The target was the ribosomal protein/NADH dehydrogenase domain-containing protein from Malassezia.

Target sequence: MSSVLSKAFPAVVKEIRLHLSPTGTGSAGARKFLETNYKTIKQNNPNLPFLVREAEKTPARLIMRMERGAERDVDINALEPRAIEKKIAELLK

Starting nanobody, numbered sequentially along the chain: QVQLQESGGGLVQAGGSLRLSCAASGSISRIYGMGWYRQAPGKQREFVAISMLGFGDHAGSVKGRFTISRDNAKNTVYLQMNSLEPEDTAVYYCNVQVLDKEYWGQGTQVTVSA

Folding the sequences together gives this model.
Amino acid sequence: MSSVLSKAFPAVVKEIRLHLSPTGTGSAGARKFLETNYKTIKQNNPNLPFLVREAEKTPARLIMRMERGAERDVDINALEPRAIEKKIAELLK
Amino acid sequence: QVQLQESGGGLVQAGGSLRLSCAASGSISRIYGMGWYRQAPGKQREFVAISMLGFGDHAGSVKGRFTISRDNAKNTVYLQMNSLEPEDTAVYYCNVQVLDKEYWGQGTQVTVSA
């Protein structure tokens, strides 16, 4: 069974934003997720903006912008990379 | 406002080398990511390389031949392209991320002749 990241995201997904802190422990999993998966996400979605907002004391959060400006978001603070991947799969349903 | 200027493209024979540069200008705070994409005629744009704060990576097709680097003091990213092949022919685009926004350069043509 392939990961949700191994294929292009549905066309209705127009942008992904990741908020995190540079040093906070609550963002350690998000930082690792980004490092591990950025290449794969961009290789499968070369035209999909995958943007990072880094700021001190920022809780980790992932935001998907969908068609017509709708947004879905999820708290990923303190999650490990595999749990973050599962949250992404849930947002896509 | 962020403006990007790519340079270093051109015509080169297979096996040759080129070095691309992209300088970001404007009133900008911390640049999170700087990278390169390319688009060959009739094809979709594809990822080439990225330099983020804390990590960098290259597409598998260019790994070992292309090396990304950056000079944060000059807000400039470079792509050293070695062992060029005709399939590397494309317009190369600089991409820069500041906060949660991205900016694209106008592109620089790289042509690799057999």
């Amino acid at each position: 069974m392939s990961s949700v990241l191994s294929k292009a995201f549905p066309a209705v997904v127009k942008e992904i934003r990741l908020h995190l802190s540079p040093t906070g422990t609550g963002s350690a999993g998000a930082r690792k997720f980004l490092e591990t998966n950025y290449k794969t996400i961009k290789q499968n979605n070369p035209n999909l903006p995958f943007l990072v907002r880094e700021a001190e004391k920022t809780p980790a959060r992932l935001i998907m912008r969908m068609e017509r400006g709708a947004e879905r978001d999820v708290d990923i603070n303190a999650l490990e990379p595999r749990a973050i991947e599962k949250k992404i799969a849930e947002l896509l349903k | 406002q962020v403006q990007l200027q790519e340079s270093g493209g051109g015509l080169v024979q297979a096996g040759g080398s080129l070095r691309l540069s992209c300088a970001a200008s404007g009133s900008i705070s911390r640049i999170y990511g700087m990278g390169w994409y390319r688009q060959a005629p009739g094809k979709q744009r594809e990822f080439v390389a990225i330099s983020m704060l804390g990590f960098g990576d290259h597409a598998g097709s260019v790994k070992g031949r292309f090396t990304i680097s950056r000079d944060n003091a000059k807000n400039t990213v470079y792509l050293q392209m070695n062992s060029l092949e005709p399939e590397d022919t494309a317009v190369y685009y600089c991409n820069v991320q500041v906060l949660d926004k991205e900016y694209w350069g106008q592109g620089t043509q790289v042509t690799v002749s057999a």

All structures and changes in binding described here were predicted by a model, and none was measured at the bench.

The first variant, F55K in the nanobody's CDR2, came out far behind the starting design in the prediction. F55 had rested against L34, E35 and Y38 on a target helix, and with lysine there the model could not place the binder with any confidence. A charged side chain was probably a poor match for this largely nonpolar patch. The starting design remained the reference, the best design so far and the one on which the next change was made.

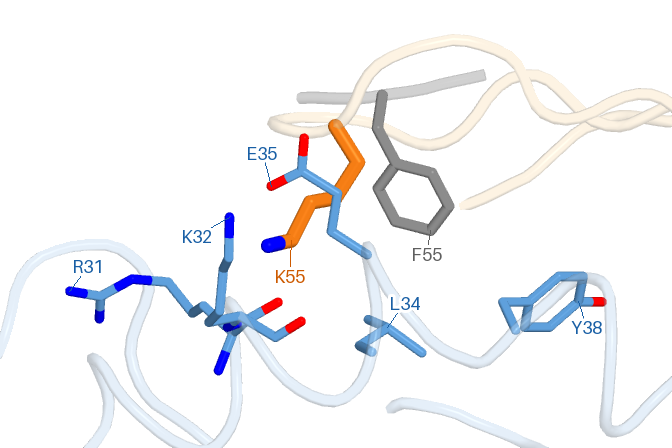
F55K laid onto the earlier pose, with the old side chain in gray, the new one in orange and target residues R31, K32, L34, E35 and Y38 in blue. These views use one predicted model apiece and draw its polar contacts as dashes; a bond that most other predictions lack is treated as absent in the text.

Y32W, in CDR1, ranked lower than the reference and was dropped. Tryptophan kept the tyrosine's contacts with target L34, V52 and E54 and also reached Y38, but the binder's F55 lost its hold on L34 and Y38. The larger ring may have crowded the site, gaining its contact at a neighbour's expense.

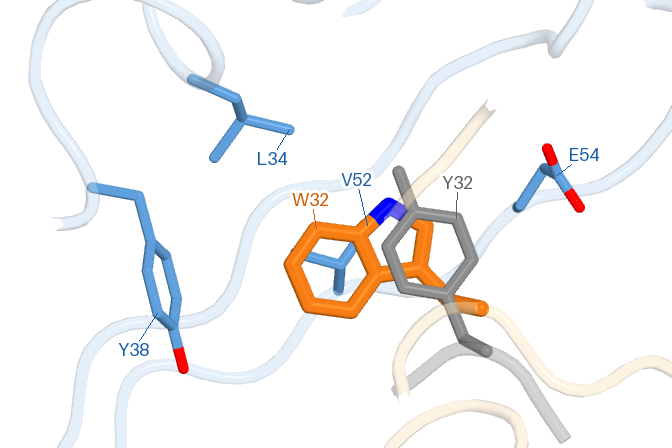
Y32W with target residues L34, Y38, V52 and E54.

With H58Q in CDR2, the nanobody was less likely to bind, by the model, so histidine stayed. H58 had only grazed target K39, and glutamine found no consistent partner. Elsewhere, the salt bridge between binder D100 and target R17 disappeared. That loss may have contributed, although the local contacts did not explain it.

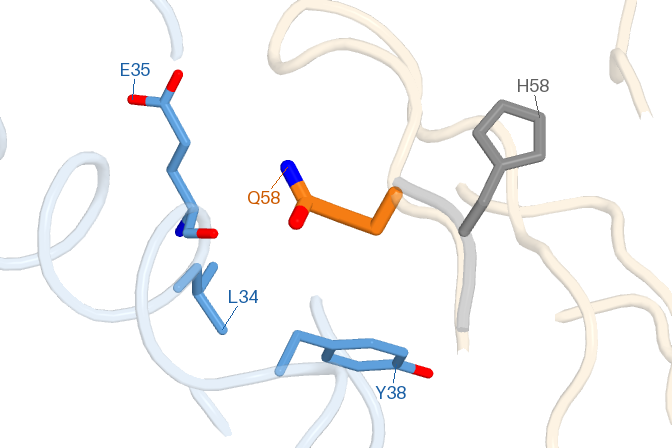
H58Q, with the old binder laid onto the new pose, and target residues L34, E35 and Y38.

The CDR1 change Y32D came out ahead in the prediction and became the reference. Where tyrosine had lain against target L34, V52 and E54, aspartate contacted V52 and R53 and made a hydrogen bond to the backbone of E54. CDR2 gained contacts too, with binder M52 meeting target V52 and binder L53 meeting target L20 and P22, although F55 left target Y38. A short side chain able to accept a hydrogen bond from the strand plausibly allowed a closer fit, enough to offset the nearby negative charge of E54. That reading would also account for the setback with bulky tryptophan.

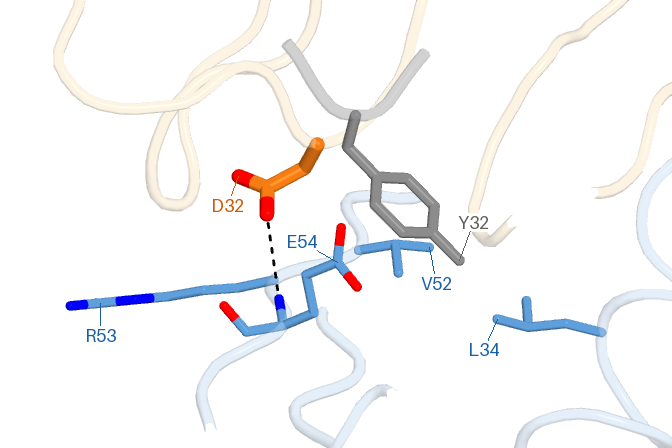
Y32D with target residues L34, V52, R53 and E54.

On that background, R30H in CDR1 was predicted to boost binding and was carried forward. R30 had formed a salt bridge with target E54 in the starting design, but hardly reached it once D32 was present. Histidine sat against E54 and hydrogen-bonded to it. The long arginine may have become an awkward fit in the adjusted interface.

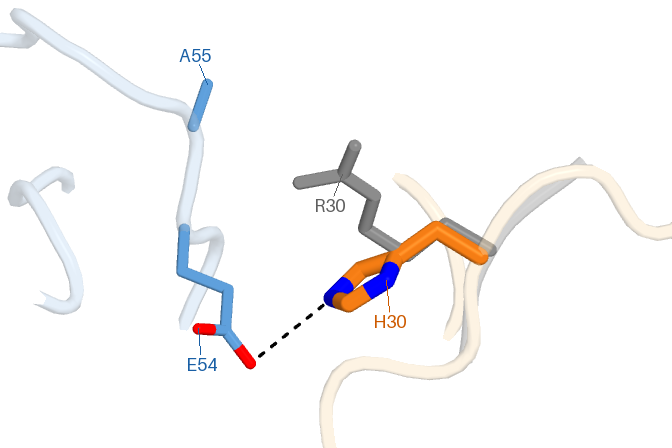
R30H with target residues E54 and A55.

L99Y, in CDR3, ranked about level with the reference and was not kept. Leucine had only brushed target R53, and tyrosine made no lasting contact, so there was apparently little to lose and nothing gained.

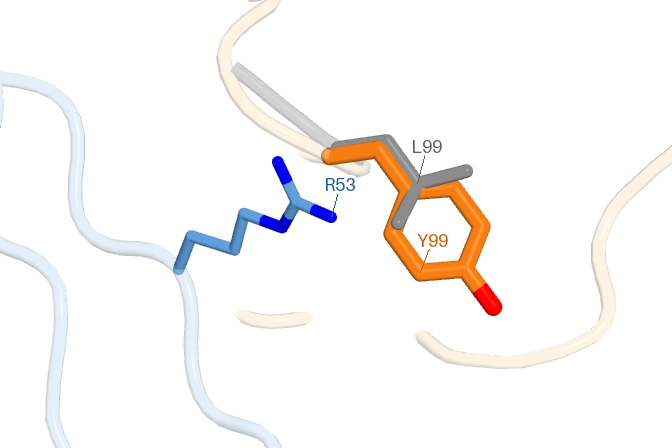
L99Y with target residue R53.

Next came D57I in CDR2, which ranked higher and joined Y32D and R30H in the reference. Aspartate had contacted only target K39, forming a salt bridge with it. Isoleucine gave up that pairing but spread across E35, Y38 and K39, while binder F55 slipped off target L34. Glutamate and lysine have nonpolar stems beneath their charged tips, and together with a tyrosine ring these can make a good seat for a branched hydrophobic residue. Covering that surface was probably worth more than an ion pair competing with water.

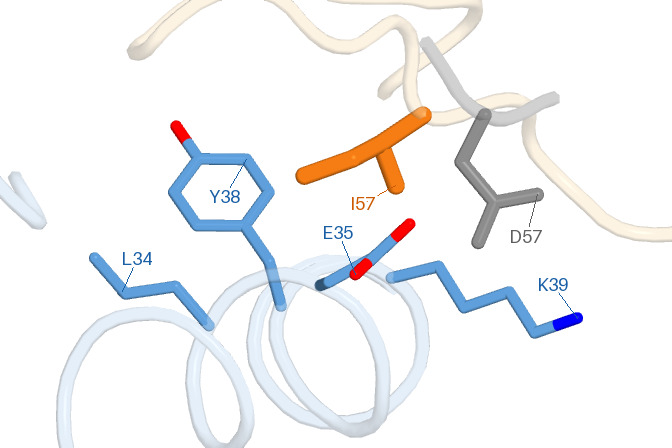
D57I with target residues L34, E35, Y38 and K39.

At the same position, I57G was predicted to diminish binding sharply, and isoleucine was retained. Glycine held none of the contacts with target E35, Y38 and K39. Binder F55 returned to target L34, and H30 regained a hydrogen bond to target E54 that had lapsed in the reference, but these did not compensate. The result suggested that packing at position 57 mattered, though glycine's flexibility may also have loosened the loop.

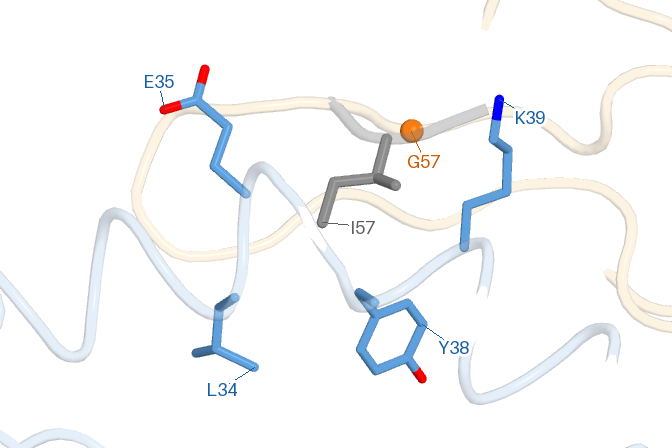
I57G with target residues L34, E35, Y38 and K39.

The CDR3 variant E102I fell behind in the prediction and was set aside. Both side chains lay against target L51, and the differences appeared elsewhere. Binder Q97 lost its hydrogen bond to the backbone of target F50, D32 came away from target V52, and D100 no longer packed against target R17, although H30 recovered its bond to target E54. Isoleucine branches close to the backbone and may have shifted how CDR3 lay along the target strand.

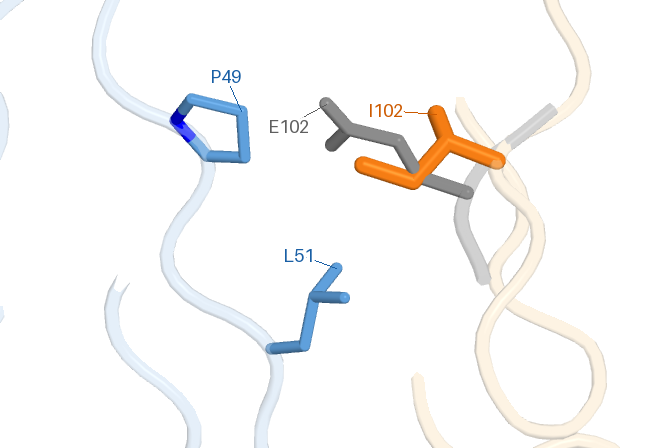
E102I with target residues P49 and L51.

H30E, in CDR1, left predicted binding essentially unchanged, and the reference kept H30. Histidine had been resting on target E54, whereas glutamate had no stable contact. The histidine contact therefore seemed dispensable by this stage, and the earlier gain from R30H may have owed something to simply removing arginine.

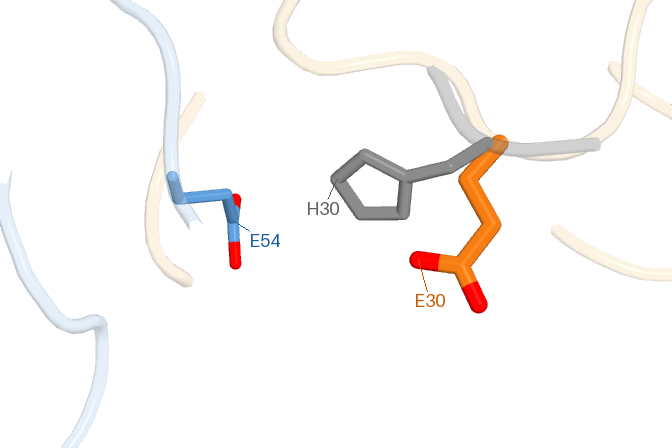
H30E with target residue E54.

In CDR2, H58A ranked alongside the reference and was not adopted. Alanine, like histidine, made only glancing contact with target K39. The ring appeared unnecessary here, which made it hard to blame the H58Q result on its loss alone, although the two changes were made on different backgrounds.

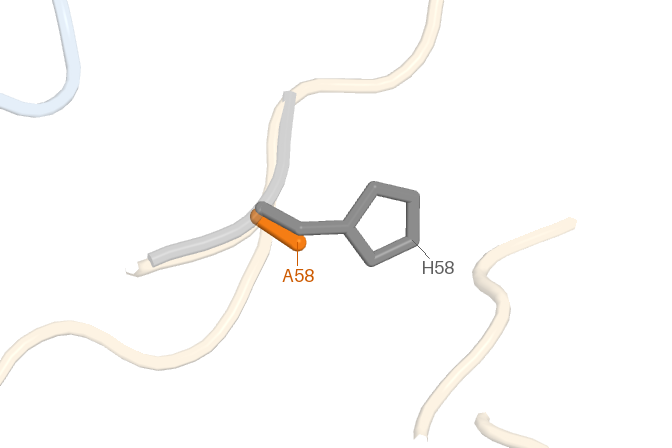
H58A, with no target residue near enough to be drawn.

With L99F in CDR3, the nanobody was about as likely to bind as before, by the model, so leucine stayed. In the current reference L99 leaned on target R53, and phenylalanine only skimmed it. Weakening that contact had no evident cost.

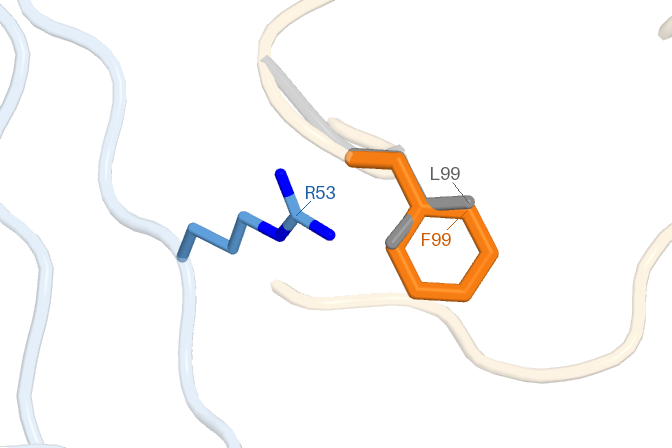
L99F with target residue R53.

K101V, also in CDR3, made no appreciable difference to the prediction and was left out. Lysine and valine each scarcely reached target L51, consistent with a peripheral position where the positive charge contributed little.

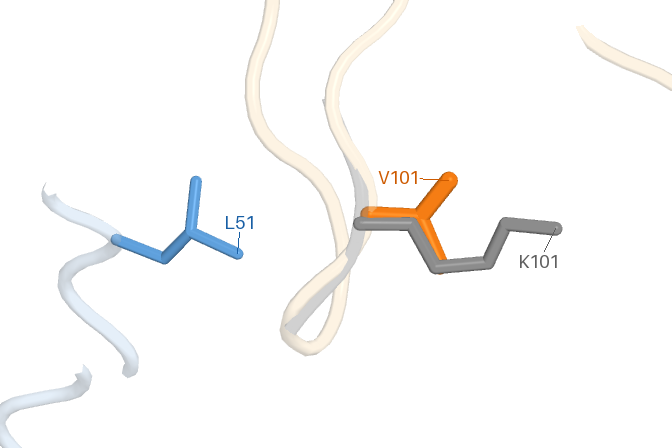
K101V with target residue L51.

The CDR3 change L99R came out roughly even in the prediction, leaving the reference as it was. Arginine lay against target R53 as leucine had, despite bringing two positive charges together, and binder I57 lost contact with target K39. Since aliphatic, aromatic and charged residues had all fared alike, position 99 was probably exposed enough for solvent to soften the repulsion.

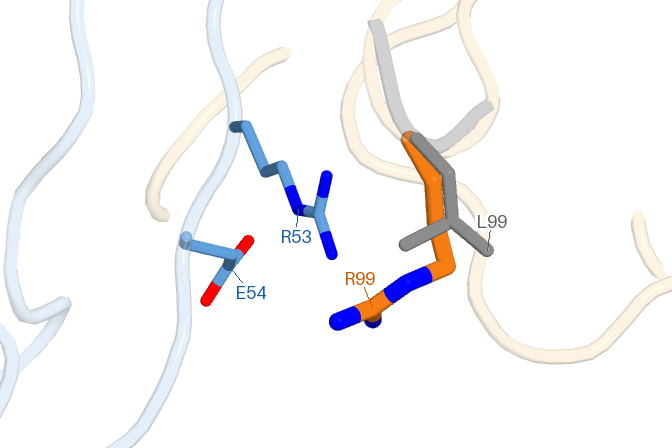
L99R with target residues R53 and E54.

F55L, in CDR2, ranked neither clearly higher nor lower and was not taken up. By now F55 rested only on target E35, and leucine did the same, while binder I57 again came off target K39. Set beside F55K, this suggested that hydrophobic character mattered more than the aromatic ring, with the caveat that lysine was tried when F55 had broader contacts.

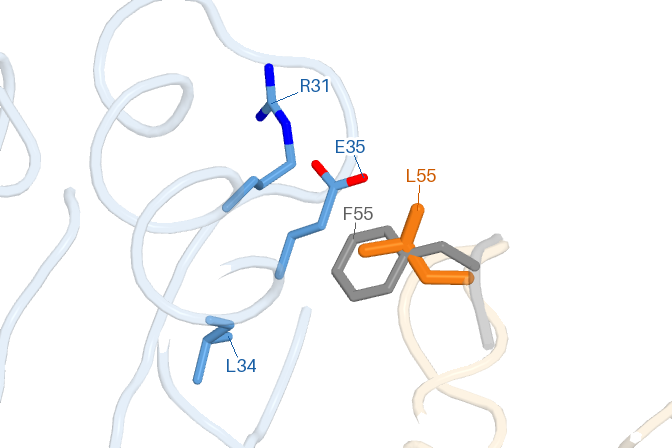
F55L with target residues R31, L34 and E35.

Q97M, in CDR3, was predicted to bind about as well as the reference, which kept its glutamine. Q97 had hydrogen-bonded to the backbone of target F50 and V52 while lying against L51. Methionine gave up those bonds and packed against L51 and V52. Nonpolar contact from a side chain of similar length may have balanced the loss.

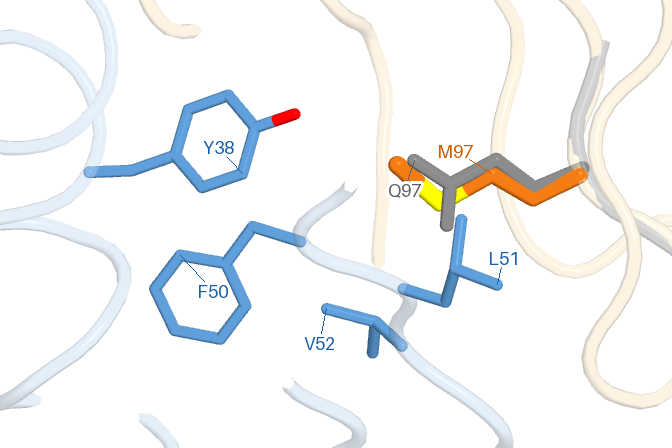
Q97M with target residues Y38, F50, L51 and V52.

The best design overall carried R30H, Y32D and D57I. It ranked far higher than the starting nanobody, and its interface was predicted with confidence.

Final sequence: QVQLQESGGGLVQAGGSLRLSCAASGSISHIDGMGWYRQAPGKQREFVAISMLGFGIHAGSVKGRFTISRDNAKNTVYLQMNSLEPEDTAVYYCNVQVLDKEYWGQGTQVTVSA

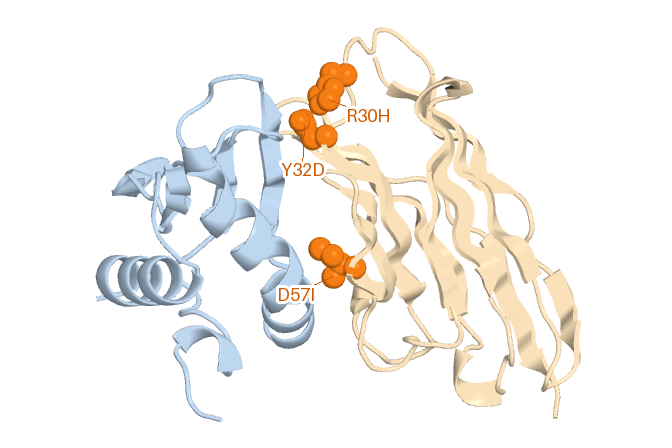
The whole final complex, with the target in pale blue, the binder in pale orange and the side chains that differ from the start as orange spheres.

Taken together, the predictions favored a binder that covered the target helix around E35, Y38 and K39 with hydrophobic side chains and fitted closely along the strand from F50 to E54. On the helix, the clearest preference was at binder position 57, where isoleucine ranked above aspartate and far above glycine. Position 55 accepted phenylalanine or leucine. Binder F47, I50 and M52 also gathered around target Y38, and framework Y37 hydrogen-bonded to target K42, although no variant tested these residues.

Along the strand, the model preferred a short hydrogen-bond acceptor, aspartate, to a large ring at binder position 32. Glutamate did better than isoleucine at 102, and either glutamine or methionine served at 97. Binder D100, never varied, formed salt bridges with target R17 and R53 and a hydrogen bond with H19, so an acidic residue there looked worth preserving. Positions 99 and 101 tolerated everything tried, position 30 took histidine or glutamate, and position 58 accepted alanine although glutamine had ranked lower.

The main things to avoid, by these predictions, were lysine at 55, removal of the side chain at 57 and extra bulk at 32. Charge pairing alone was a poor guide to this target, since the best design had given up the starting salt bridges to both K39 and E54.